Reading an antibody interface, swap by swap

The target, an ABM domain-containing protein from Cytophagia: MTFRLNSNIPDDDFSLVNKEVGAFLQKQAGFVSRELGKVNDSTWIDVLRWQSRKHFEEAYAKSADDETVKRMSDMINFDTVLPLSFNVHPISFQ

The starting antibody Fv: VH: QVQLTESGPGLVAPSQSLSITCTVSGFSLTSYRIHWVRQPPGKGLEWLVVILSDGNTYYNSALKSRLSISKDNSKSQVFLKMNSLQTDDTAMYYCARGKTMAYWGQGTTLTVSS VL: DIELTQSPATLSVTPGDSVSLSCRASQSDFLNFHWYQQKSHESPRLLIKYVVIRESGIPSRFSGSGSGTDFTLSINSVETEDFGMYFCQQVLDDVATFGGGTKLEIK

The site combines helical target residues, including Phe56, Tyr60, Ala64, Phe78 and Asp79, with a loop from Val81 to Ser85. Initially the light chain covers the aromatic rings, while the heavy chain meets Asp79 and the Val81 backbone. Numbering is sequential along each chain. All structures and outcomes here are computed, and none has been confirmed by experiment. Each trial alters the template, the best design so far.

Would light-chain Phe33Gln leave predicted binding unaffected? No, it rises greatly, and this variant becomes the template. Neither side chain at this CDR-L1 position holds a steady target contact. Nearby, however, light-chain Phe30 gains target Pro83 and Leu84, and light-chain Leu31 gains Pro83, while light-chain Gly68 loses a backbone hydrogen bond to target Glu57. The swap may act indirectly, letting CDR-L1 settle against the target loop.

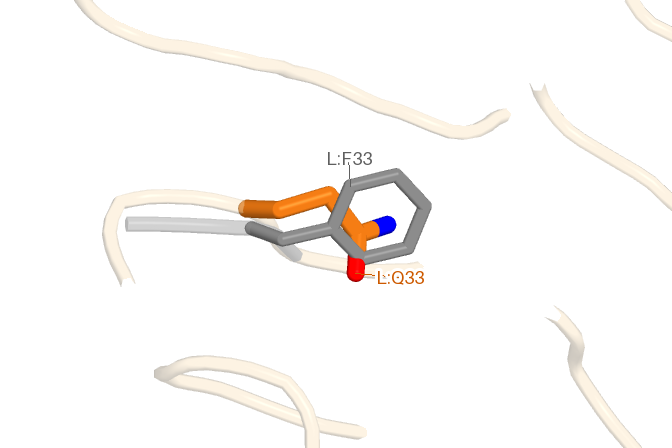
Light-chain Phe33Gln, with the old side chain gray and the new orange; target residues, blue in close-ups, are too distant to appear. These views use one predicted model apiece and draw its polar contacts as dashes; some don't hold up in repeat predictions, and the text doesn't count them.

Is a variant with heavy-chain Tyr32His and light-chain Tyr50Ile and Arg54Val expected to bind better or worse? Far worse. In the template, Tyr32 rests on target Asp79, Tyr50 meets target Tyr60, Phe78, Val81 and Pro83, and Arg54 bonds to the target's Ala64 backbone and Asp65 carboxylate. The variant cannot be placed reliably, and no single swap can be blamed.

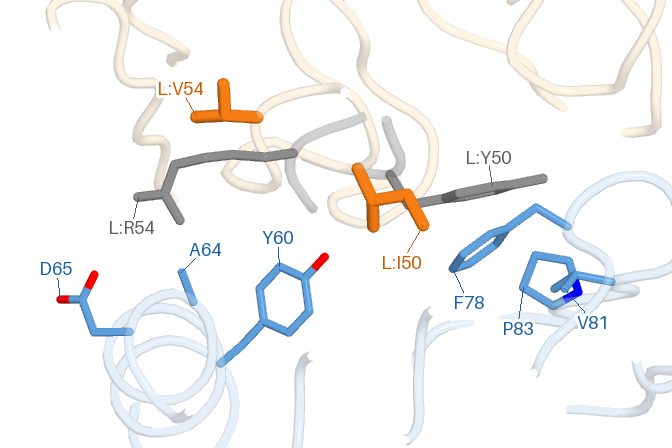
Light-chain Tyr50Ile and Arg54Val, with target Tyr60, Ala64, Asp65 and Phe78.

How would you characterise the outcome of light-chain Phe30Gly? Predicted binding is severely impaired. The CDR-L1 ring lies across target Phe56, Pro83, Leu84 and Ser85, and glycine keeps none of this. Light-chain Leu31 and Tyr50 also lose contacts with the target loop, suggesting that Phe30 anchors a wider patch.

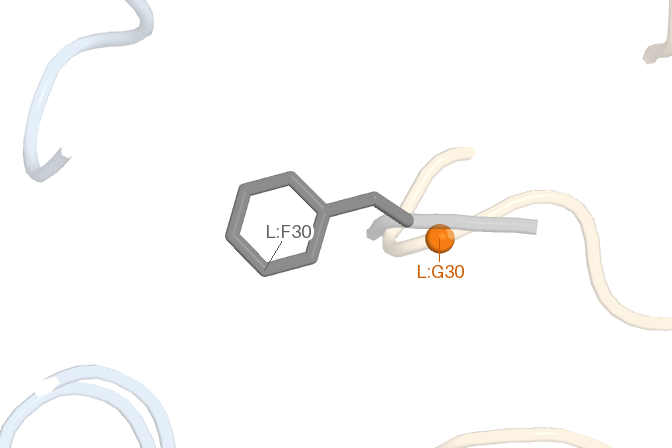
Light-chain Phe30Gly, with the old binder laid onto the new pose.

How should light-chain Tyr50Glu rank against the template? Far below it in predicted binding. This CDR-L2 tyrosine presses against target Phe78, Val81 and Pro83, and its backbone hydrogen-bonds to target Tyr60. Glutamate yields no dependable arrangement, plausibly because it removes the ring and brings charge to a nonpolar surface.

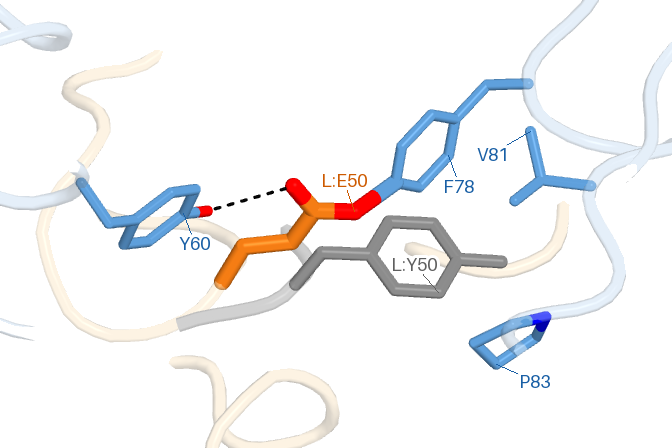
Light-chain Tyr50Glu, with target Tyr60, Phe78, Val81 and Pro83.

True or false: light-chain Val52Thr weakens predicted binding? True. In CDR-L2, valine touches target Tyr60 and Ala64. Threonine keeps only Tyr60, which light-chain Ile53 now also reaches. The two side chains have similar shapes, so exchanging a methyl for a hydroxyl probably costs hydrophobic contact.

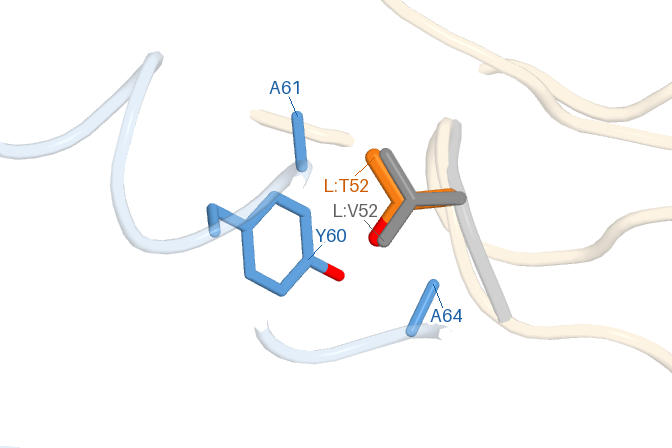
Light-chain Val52Thr, with target Tyr60, Ala61 and Ala64.

How does heavy-chain Lys99Asn change predicted affinity? It lowers it sharply. The CDR-H3 lysine hydrogen-bonds to target Asp79 and the Val81 backbone. Asparagine bonds to both too and adds contact with target Thr80. Elsewhere, heavy-chain Ser31 and Tyr32 gain hydrogen bonds, but light-chain Leu31 loses target Pro83, and light-chain Arg54 loses target Ala64 and Asp65. The shorter side chain may shift the fit at the light chain's expense.

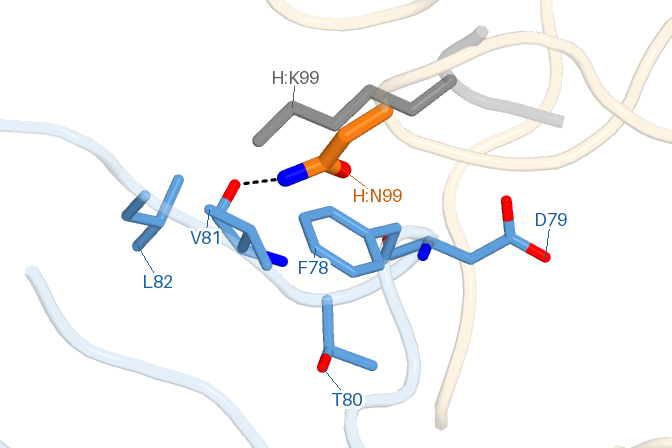
Heavy-chain Lys99Asn, with target Asp79, Thr80 and Val81.

Is it true that light-chain Val52Asp leaves predicted binding unaffected? No, it drops steeply. Valine's fit against target Tyr60 and Ala64 gives way to a complex too uncertain to read. A likely reason is the cost of stripping water from a carboxylate beside these uncharged residues.

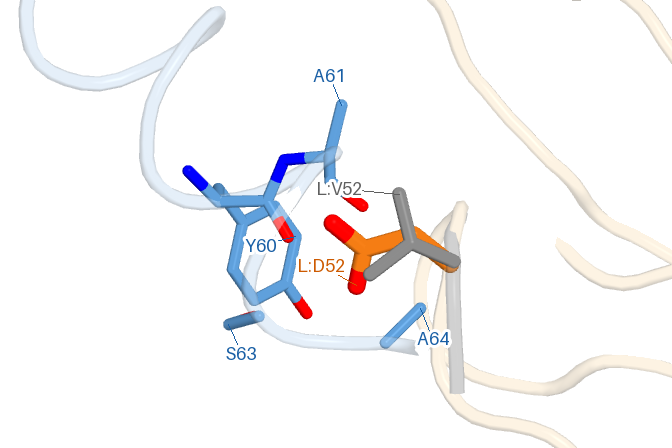
Light-chain Val52Asp laid onto the earlier pose, with target Tyr60, Ala61, Ser63 and Ala64.

If you ordered the light-chain Lys49Tyr variant, should you expect better or worse binding? Much worse, by prediction. At this framework position, both lysine and tyrosine lean on target Phe78, so the contacts do not explain the loss.

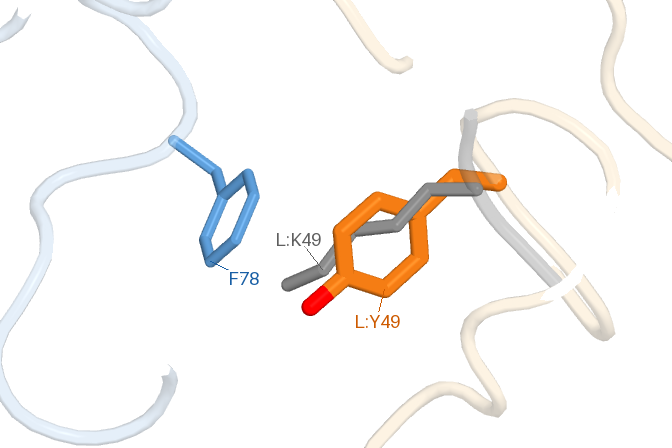
Light-chain Lys49Tyr, with target Phe78.

What is the outcome of light-chain Leu31Trp? Modelled binding is greatly impaired. The CDR-L1 leucine touches target Phe56, Tyr60 and Pro83, whereas tryptophan misses Phe56. Light-chain Phe30 also trades target Phe56, Pro83 and Leu84 for Glu57 and Tyr60. The bulky indole appears to push its neighbour out of place.

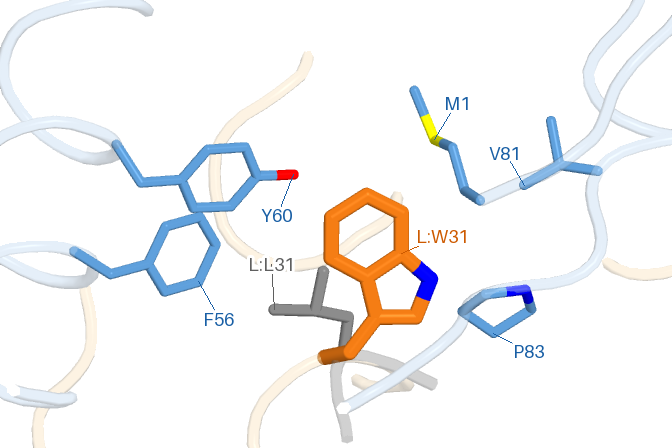
Light-chain Leu31Trp, with target Phe56, Tyr60, Val81 and Pro83.

Where does light-chain Tyr50Phe rank against the template? Above it in predicted binding, so the swap is kept. Phenylalanine preserves the backbone hydrogen bond to target Tyr60 and the packing against Phe78, Val81 and Pro83, while light-chain Asn32 gains Pro83. This nonpolar patch seems to prefer the ring without its hydroxyl.

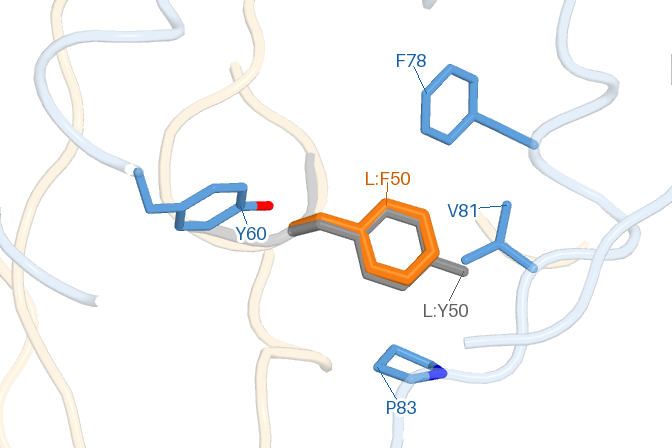
Light-chain Tyr50Phe, with target Tyr60, Phe78, Val81 and Pro83.

True or false: light-chain Phe50Ile makes a weaker predicted binder? True, and by a wide margin. Without the ring against target Phe78, Val81 and Pro83, no trustworthy placement emerges. Hydrophobicity alone seems insufficient, as branched isoleucine lacks the ring's reach and flat face.

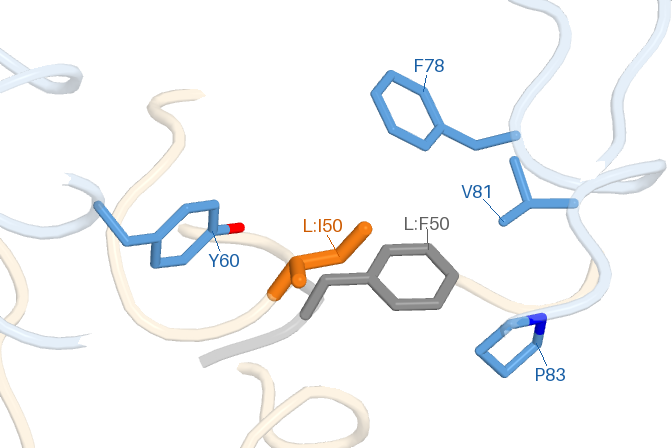
Light-chain Phe50Ile, with target Tyr60, Phe78, Val81 and Pro83.

What does light-chain Ile53Trp do to affinity? It is predicted to lower it. The CDR-L2 isoleucine sits against target Phe78. Tryptophan instead hydrogen-bonds to target Tyr60 and spreads over Ser63, Ala64, Val69, Lys70 and Ser73, while light-chain Arg54 loses its bond to the Ala64 backbone. The added contacts apparently fail to repay those lost.

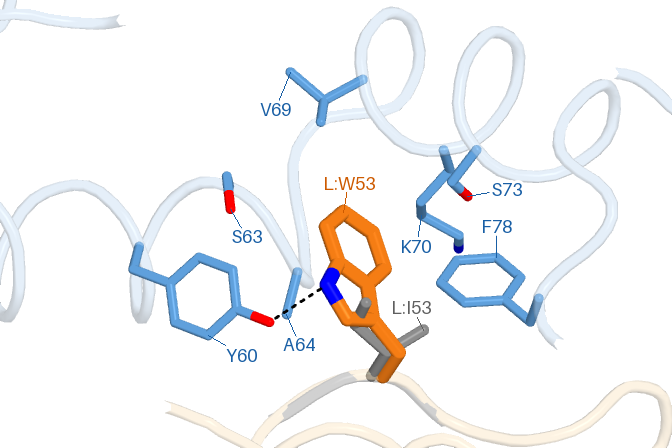
Light-chain Ile53Trp, with target Tyr60, Ala64, Lys70 and Phe78.

Would heavy-chain Asn56Asp with light-chain Phe50Tyr and Val52Ile leave predicted binding unaffected? No, it falls a long way. Residue 56, in CDR-H2, has no lasting target contact either way. Both light-chain positions keep their partners, though light-chain Asn32 loses target Pro83. Restoring tyrosine undoes an earlier gain and probably contributes, but the contacts hardly explain so large a fall.

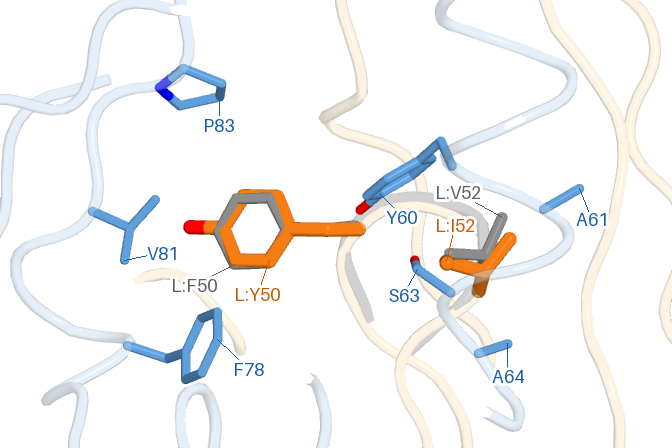
Light-chain Phe50Tyr and Val52Ile, with target Tyr60, Ala64, Phe78 and Pro83.

Should a variant with light-chain Phe50Ser, Val52Ile and Ile53Pro be expected to bind better or worse? Far worse. Ser50 keeps only the backbone bond to target Tyr60, Ile52 adds target Ala61, and Pro53 trades target Phe78 for Tyr60. CDR-L1 loses contacts with the target loop, although heavy-chain Arg33 gains a salt bridge to target Asp79. Lost nonpolar packing plausibly dominates, but the swaps cannot be separated.

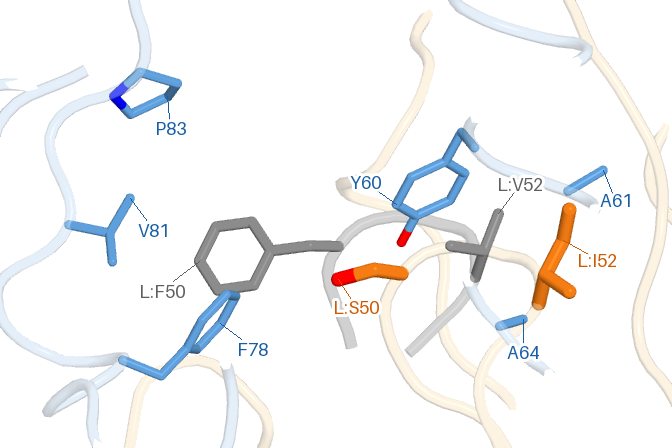
Light-chain Phe50Ser and Val52Ile, with target Tyr60, Ala61, Phe78 and Pro83.

How would you characterise light-chain Val52Ile alone? Predicted binding is impaired. Isoleucine still meets target Tyr60 and Ala64, but light-chain Asn32 loses target Pro83, and light-chain Arg54 loses its bond to the Ala64 backbone. One extra carbon may be enough to disturb a snug fit.

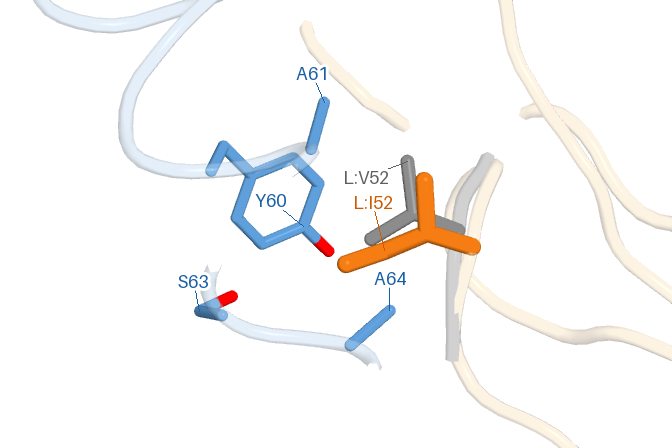
Light-chain Val52Ile, with target Tyr60, Ala61, Ser63 and Ala64.

How should heavy-chain Ser53Glu with light-chain Val51Leu and Leu92Asp rank? Above the template in predicted binding, and all three swaps are kept. In CDR-L2, Val51 only grazes target Tyr60, whereas leucine settles against it. The other positions, in CDR-H2 and CDR-L3, make no persistent target contact before or after. Light-chain Asn32 and Ser67 lose packing against target Pro83 and Glu57, respectively. Leucine's reach is a possible explanation, but the gain belongs to the combination.

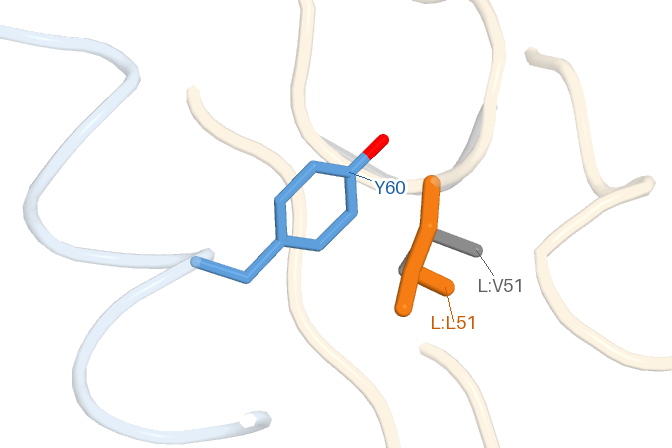
Light-chain Val51Leu, with target Tyr60.

True or false: heavy-chain Asp54Asn weakens predicted binding? False; it barely shifts, and the template stays. Neither residue at this CDR-H2 position steadily touches the target, and light-chain Asn32 regains target Pro83 without evident benefit.

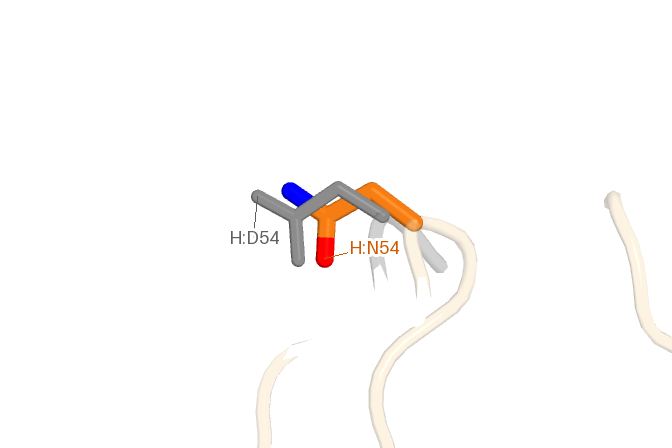
Heavy-chain Asp54Asn, with no target residue near enough to draw.

The best design carries heavy-chain Ser53Glu and light-chain Phe33Gln, Tyr50Phe, Val51Leu and Leu92Asp. Its interface is confidently modelled, and its predicted binding far exceeds that of the starting antibody.

Its sequence: VH: QVQLTESGPGLVAPSQSLSITCTVSGFSLTSYRIHWVRQPPGKGLEWLVVILEDGNTYYNSALKSRLSISKDNSKSQVFLKMNSLQTDDTAMYYCARGKTMAYWGQGTTLTVSS VL: DIELTQSPATLSVTPGDSVSLSCRASQSDFLNQHWYQQKSHESPRLLIKFLVIRESGIPSRFSGSGSGTDFTLSINSVETEDFGMYFCQQVDDDVATFGGGTKLEIK

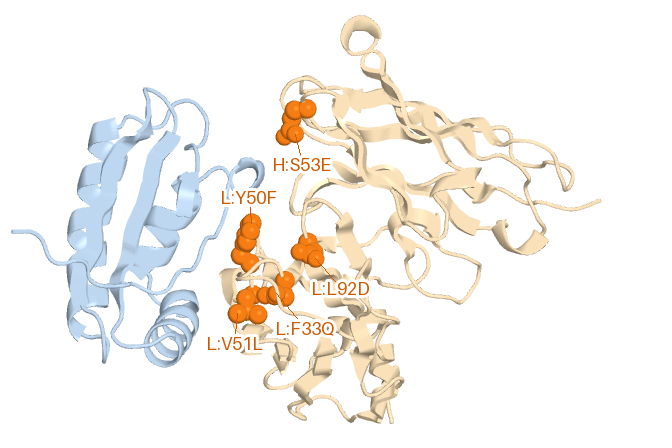
The final complex, with the target pale blue, the binder pale orange and side chains that differ from the start as orange spheres.

Against this target, the predictions favor a closely fitted, largely nonpolar light-chain surface. In CDR-L1, that means Phe30 across target Phe56 and the Pro83 to Ser85 stretch, leucine rather than tryptophan at 31, and glutamine rather than phenylalanine at 33. In CDR-L2, it means Phe50 against target Phe78, Val81 and Pro83, compact Val52 against target Tyr60 and Ala64, and Ile53 on target Phe78. Light-chain Leu51 is supported only as part of a combination.

Around this core, the predictions favor keeping light-chain Lys49 on target Phe78 and heavy-chain Lys99 at target Asp79 and Val81. Light-chain Arg54, paired with target Asp65, also looks worth preserving, though it is never swapped alone. They disfavor removing the rings at light-chain 30 and 50, adding polarity, charge or bulk at light-chain 52, and enlarging a side chain at the cost of its neighbours' contacts.